# Nanobody substitutions against a YybH family protein

The target was a YybH family protein from Paraburkholderia.

Target sequence: MSRKTGKDIFLEDEKAIRSINHAVIDYIKTRDYTAITEFYDVDAAFLLPGSPAFVGIEAIRAAWKTLSQTPGISLEAEPETIEFAESGDLAMDRGWYRLTTMSDGESVLEQGKYLVVWRKKHGEWKMIADMINANA

Starting nanobody, numbered sequentially along the chain: QVQLQESGGGLVQAGGSLRLSCKASGIDLRAFDVTWYRQAPGKERELVALIEVQSSTITVDSVKGRFTISRDNVQNTVYLEMNNLKPEDTAVYYCNADFVALKIEYWGQGTQVTVSS

A model of the two together, with the target as the first chain:
Amino acid sequence: MSRKTGKDIFLEDEKAIRSINHAVIDYIKTRDYTAITEFYDVDAAFLLPGSPAFVGIEAIRAAWKTLSQTPGISLEAEPETIEFAESGDLAMDRGWYRLTTMSDGESVLEQGKYLVVWRKKHGEWKMIADMINANA
Amino acid sequence: QVQLQESGGGLVQAGGSLRLSCKASGIDLRAFDVTWYRQAPGKERELVALIEVQSSTITVDSVKGRFTISRDNVQNTVYLEMNNLKPEDTAVYYCNADFVALKIEYWGQGTQVTVSS
């Protein structure tokens, strides 16, 4: 009986998570906060710098509504590592981000790192925790 | 566009009660720290009460036990219940919504509260 080892077992799962990461960046460009929010679990936590946690899908949707309305908003982000639990239904995704916004006609850049915990339910990956930590 | 609309102000006798409303459009107040401020003629604007994103509240000592801030997420509205009103509560009351993570603030136009002795 042949079994997959390590990296091969999770190749399709990693592609799925990376595809969602790209979709989020694209939905920010189109300001589609509803589509972004659909990648969160109903009980997820969204953790932004300087703010109390946004817990649950309604609070997260409200946060993304304001984020997506922010003038000039644009996100660059890249995973540095995506690590899967042996169970195959939990992943830790850690990387960097660069967020650009426009304030008073001037571009504002925030650089930082993120930590996302993903859970797979019914064949779909959802974020259960999404933490953003600015370097400054 | 984003708008905060205060209402519920007016003239009331000392000892009376009012409920101020701050209704938002264009944003969802669930994501905001919402603060009631007031400004009496010739005085600086002062914080009265704050409700945070997770619904914890802060009320200043001068109105503690008399004023209560609350949130109705279905109506997208924050309230200030004002009881046992005093002439010194006379001011224009302003609603402020703050999305702390990006330092985005919105202000309402204010509603007048006048407490007669």

Nothing was measured in the lab: every structure was predicted, and each effect was judged from the modelled interface.

## CDR1 and CDR3 along the target helix

The first step, G26Q in CDR1, came out about level with the starting design in the prediction. Gly26 had made a backbone hydrogen bond to the target's Gln69, and glutamine kept it. The new side chain added no contact, and the starting design remained the current lead.

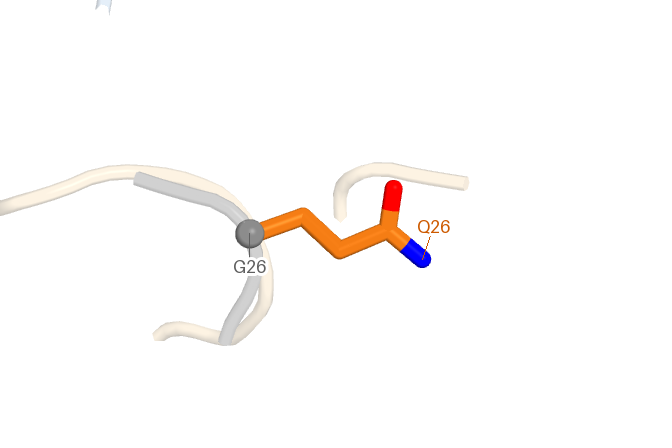
G26Q, with no target residue near enough to draw; close-ups show old side chains in gray, new ones in orange and target residues in blue. Each close-up shows one of several predicted models, with close polar atoms joined by dashes; the discussion ignores those that don't recur across predictions.

A31M in CDR1, paired with V100L in CDR3, came out far behind. Ala31 had rested against Ala62 and Ala63 of the target helix, and Val100 against Gly50 in a target loop. The variant could not be docked with confidence. Larger side chains may have crowded these close approaches, but neither substitution could be blamed individually.

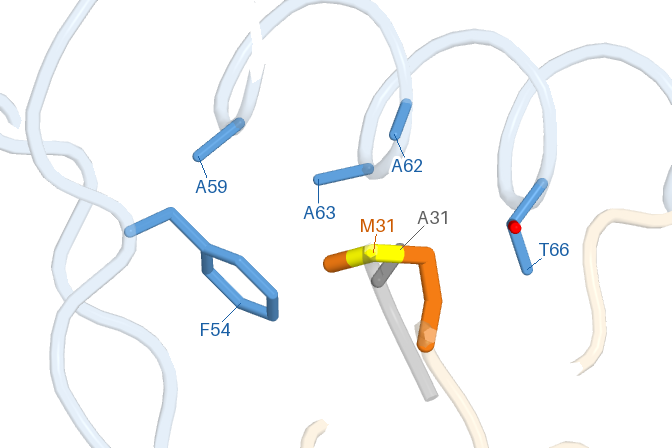
A31M beside the target's Phe54, Ala59, Ala62, Ala63 and Thr66.

R30M came out ahead in the prediction and became the current lead. Arg30 had lain against the target's Glu58 and Ala59, forming a salt bridge with the glutamate. Methionine gave up the bridge, kept the packing and also reached Ala62, while the binder's Asp28 gained a salt bridge to the target's Lys65. A nonpolar side chain plausibly suited this alanine-rich helix face better than a charged one.

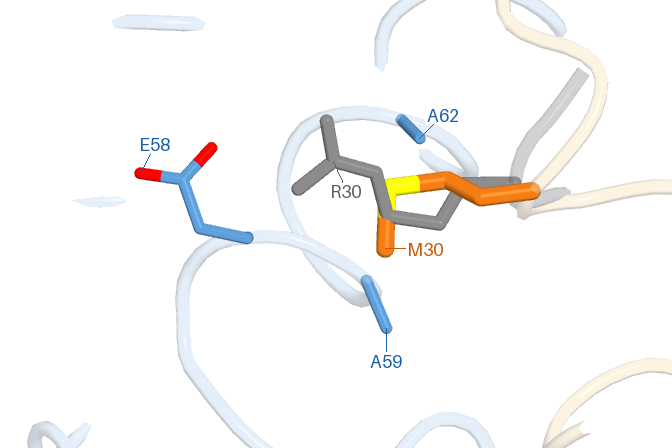
R30M with the target's Glu58, Ala59 and Ala62.

The next step combined G26T, F99L and L102M, and it finished far behind the current lead. Gly26 had supplied its backbone bond to Gln69. In CDR3, Phe99 had covered the target's Leu48, Ala63, Thr66 and Leu67, and Leu102 had met Leu67 and Thr70. No reliable binding arrangement emerged for the variant. Losing the broad aromatic ring was a possible cause, though the substitutions could not be separated.

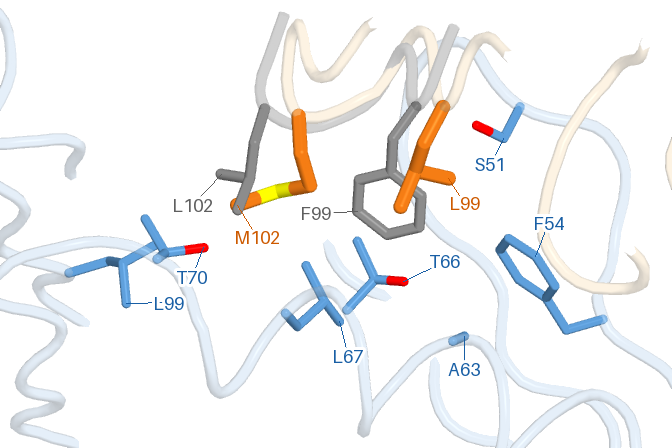
F99L and L102M among the target's Ser51, Phe54, Ala63, Thr66, Leu67, Thr70 and Leu99.

## CDR2 at the Pro52 loop, CDR1 at the helix

With V53I in CDR2, the prediction was essentially unchanged. Isoleucine sat against the target's Pro52 and Phe54 just as valine had, although the binder's Glu52 lost its contact with Pro52. Either branched hydrocarbon seemed to suit these two rings, and valine stayed.

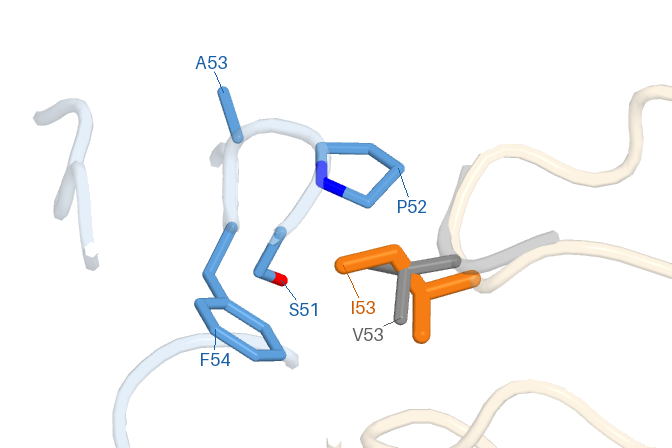
V53I next to the target's Ser51, Pro52, Ala53 and Phe54.

F32Q in CDR1 came out far behind. Phe32 had packed against the target's Thr66, and glutamine formed a hydrogen bond with that residue instead. The binder's Ile27 picked up Thr66 and Asp28 leaned on Lys65, but Gly26 lost its bond to Gln69, Glu52 left Pro52, and Leu102 left Thr70. With losses in all three CDRs, the ring appeared to help seat the whole binder, a role the hydrogen bond did not fill.

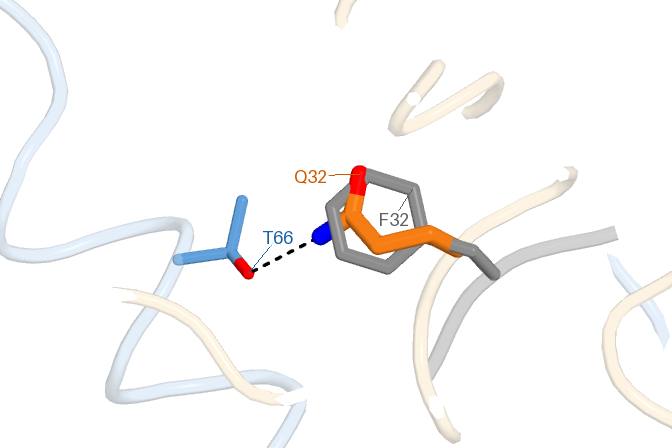
F32Q and the target's Thr66.

The prediction also put A31G far behind the current lead. Alanine had fitted against the target's Ala62 and Ala63, whereas glycine only grazed Phe54 and Ala62, and the bond from Gly26 to Gln69 disappeared. Removing the methyl group probably left a gap against the helix and made CDR1 more flexible.

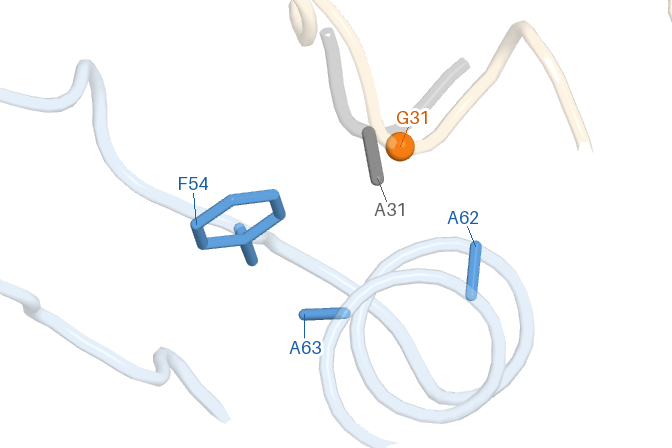
A31G near the target's Phe54, Ala62 and Ala63.

Q54D in CDR2 came out ahead and was carried forward. In the current lead, Gln54 had lain against the target's Ala53 and Val55, while the shorter aspartate settled against Pro52. A compact side chain may have fitted this loop more easily, but no new salt bridge or hydrogen bond appeared, and the contacts did not clearly explain the gain.

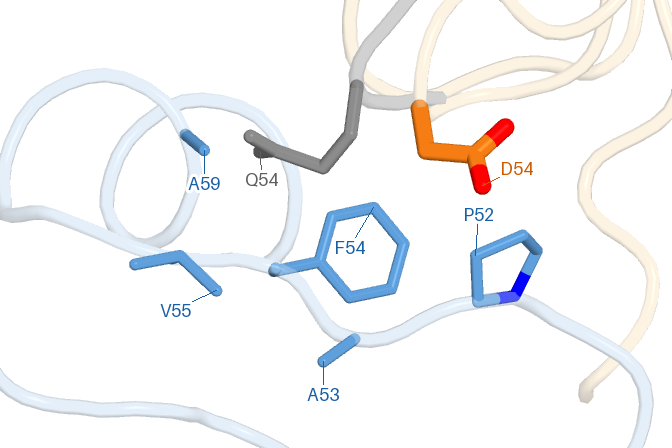
Q54D alongside the target's Pro52, Ala53, Phe54, Val55 and Ala59.

M30L came out neither ahead nor behind. Leucine covered the same target residues as methionine, namely Glu58, Ala59 and Ala62, which suggested that nonpolar bulk mattered more here than exact shape. The current lead kept Met30.

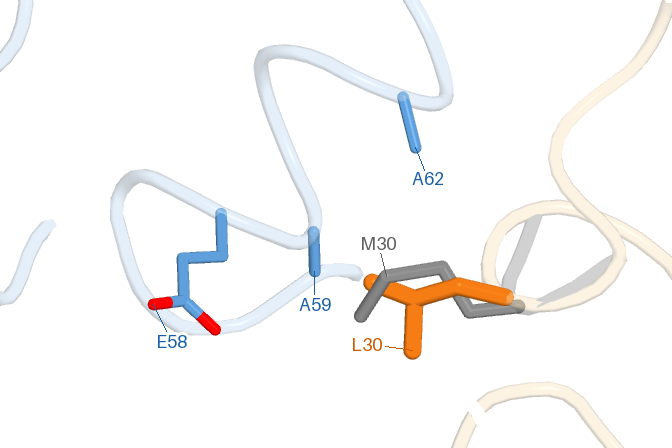
M30L against the target's Glu58, Ala59 and Ala62.

F32L left the design far behind in the prediction. Where phenylalanine had packed against the target's Thr66, leucine hardly reached it. The binder's Ala31 regained contact with Ala63, but Glu52 again came away from Pro52. Taken with F32Q, this implied that position 32 needed the reach or flat face of the ring, and that being hydrophobic was not enough.

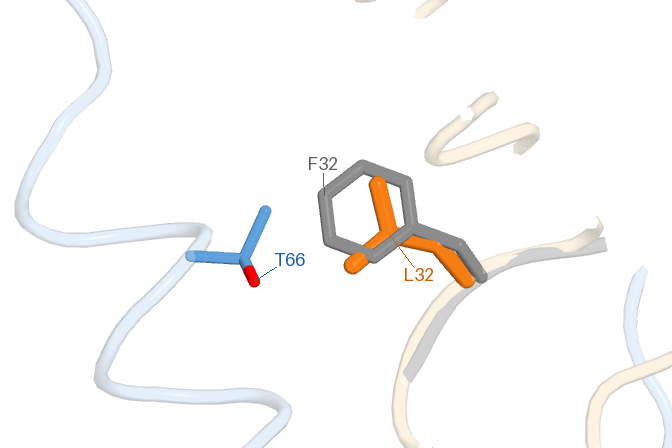
F32L with the target's Thr66.

V53P came out behind the current lead. Valine was by then contacting only the target's Phe54, and proline touched both Phe54 and Pro52, so lost contacts did not account for the result. Proline restricts the backbone and lacks an amide hydrogen, so it may have strained CDR2 in a way that valine and isoleucine did not.

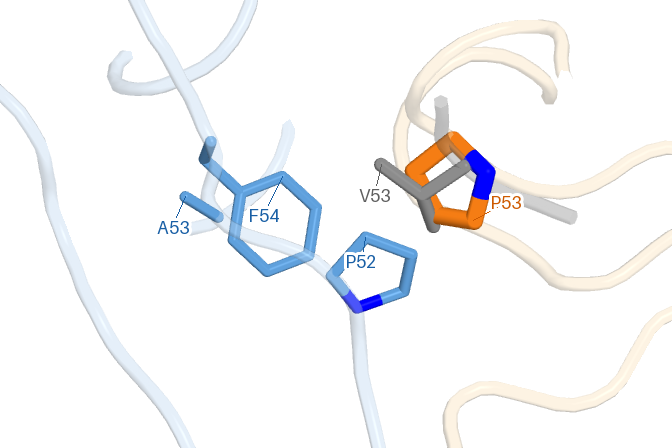
V53P beside the target's Pro52, Ala53 and Phe54.

## CDR3 between the Gly50 loop and the strands

Together, L29I and V100N came out ahead in the prediction, and both entered the current lead. The binder's residue 29 had no consistent target contact before or after. Asn100 stayed against the target's Gly50, as valine had, and added a hydrogen bond to its backbone, while Asp28 lost touch with Ala62. Glycine leaves its backbone accessible to a small amide, making Asn100 the likelier contributor, although it was not tested alone.

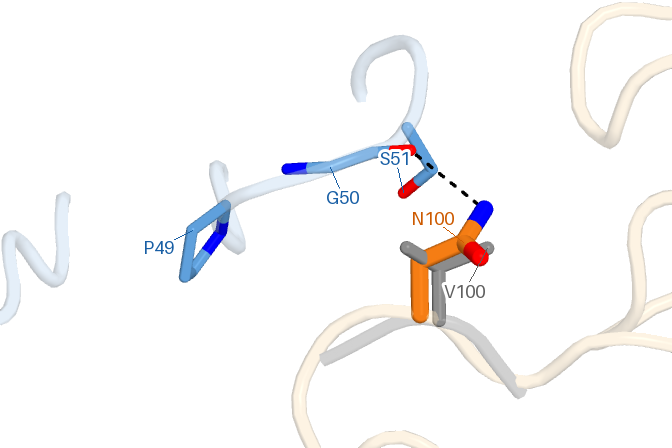
V100N at the target's Pro49, Gly50 and Ser51.

A step combining D33K, V34L and A101F moved the design ahead again, and all were kept. The binder's Asp33 had only brushed the target's Gly50, Ser51 and Pro52. Lys33 made no lasting contact with the target, nor did either residue at position 34.

The conspicuous change was in CDR3. Ala101 had reached the target's Leu48 and Pro49, and phenylalanine extended from there to Leu67 on the helix and to Leu99, Glu110 and Ile132 on the strands. Elsewhere in the binder, Asp28 returned to Ala62 but lost its packing and salt bridge with Lys65, and Phe99 left Ala63. Filling a largely hydrophobic pocket was the most plausible source of the gain, though the other substitutions may have contributed.

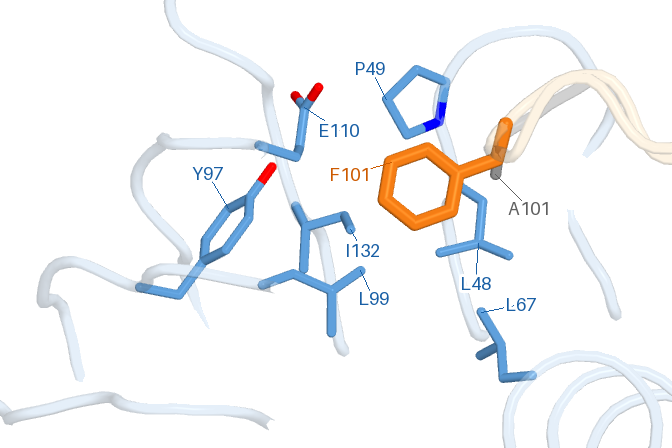
A101F among the target's Leu48, Pro49, Leu67, Tyr97, Leu99, Glu110 and Ile132.

D54M with L102Y came out far behind. Met54 touched the target's Pro52 as aspartate had. Tyr102, however, abandoned leucine's contacts with the target's Leu67 and Thr70 and lay against its Leu99, Thr101 and Glu110, hydrogen-bonding to the Leu99 backbone. In CDR1, the Gly26 bond to Gln69, the Asp28 bridge to Lys65 and the Ala31 contact with Ala63 all returned, while Met30 lost Ala62. The added polar contacts did not rescue the design. Tyrosine's move away from the helix may have been costly, but so may the loss of Asp54.

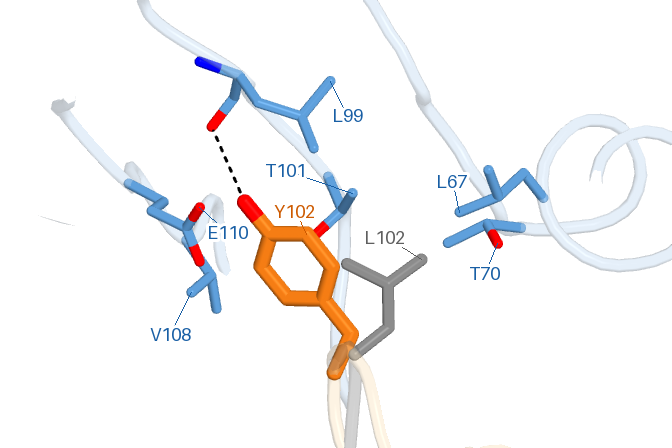
L102Y with the target's Leu67, Thr70, Leu99, Thr101, Val108 and Glu110.

The combination of G26N, F32M and L102P fell far behind the current lead in the prediction. Asn26 made a backbone bond to the target's Gln69, which glycine had been only skimming. Met32 scarcely met Thr66, where phenylalanine had packed. Pro102 kept Leu67 but traded Thr70 for the target's Leu99 and Thr101.

The rest of CDR3 shifted too: the binder's Phe99 regained Ala63, Asn100 bonded to the Pro49 backbone, and Phe101 gained Tyr97 while losing Leu48 and Leu67. The earlier results at position 32 made F32M a likely cause, although proline may also have distorted the loop.

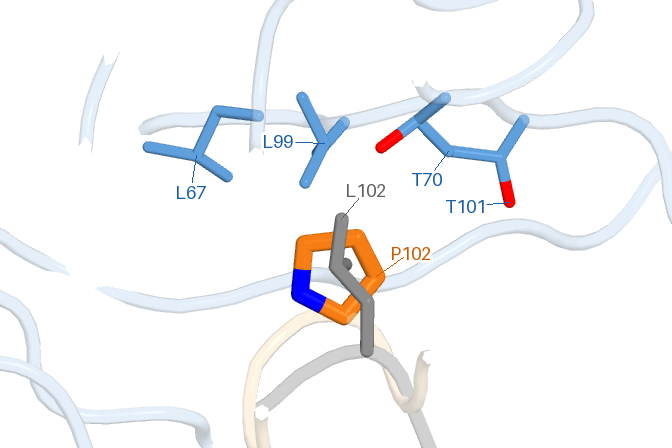
L102P near the target's Leu67, Thr70, Leu99 and Thr101.

## The whole interface

The best design carried L29I, R30M, D33K, V34L, Q54D, V100N and A101F. It came out far ahead of the starting nanobody in the prediction, with a confidently modelled interface.

Final sequence: QVQLQESGGGLVQAGGSLRLSCKASGIDIMAFKLTWYRQAPGKERELVALIEVDSSTITVDSVKGRFTISRDNVQNTVYLEMNNLKPEDTAVYYCNADFNFLKIEYWGQGTQVTVSS

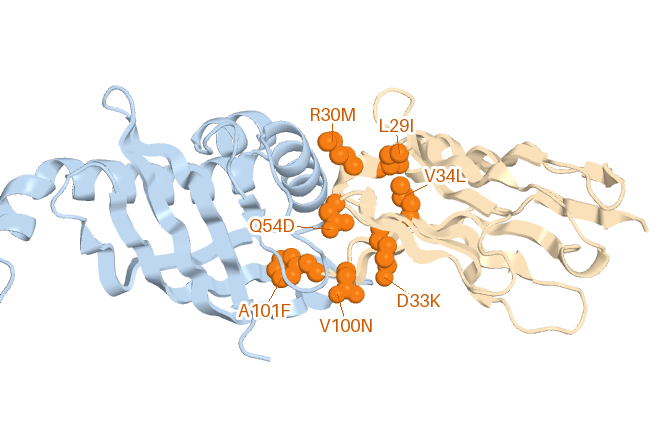
The final complex, with the target in pale blue, the binder in pale orange and side chains that differ from the start as orange spheres.

Along the target helix, the predictions favored nonpolar side chains of well-matched size: methionine or leucine at binder position 30, alanine at 31 against Ala62, and phenylalanine at 32 against Thr66. At the target's Pro52 and Phe54 they favored valine or isoleucine at position 53, with aspartate at 54.

In CDR3, the favored arrangement had Phe99 over the target's Leu48, Thr66 and Leu67, Asn100 against Gly50, Phe101 reaching into the hydrophobic pocket, and Leu102 against Leu67 and Thr70. These preferences were less certain because each position changed only alongside others, and the Asn100 hydrogen bond did not persist in the final model.

The predictions argued against glycine at 31, proline at 53 and the non-aromatic replacements tried at 32. They also gave little reason to trade close packing for an extra hydrogen bond or salt bridge.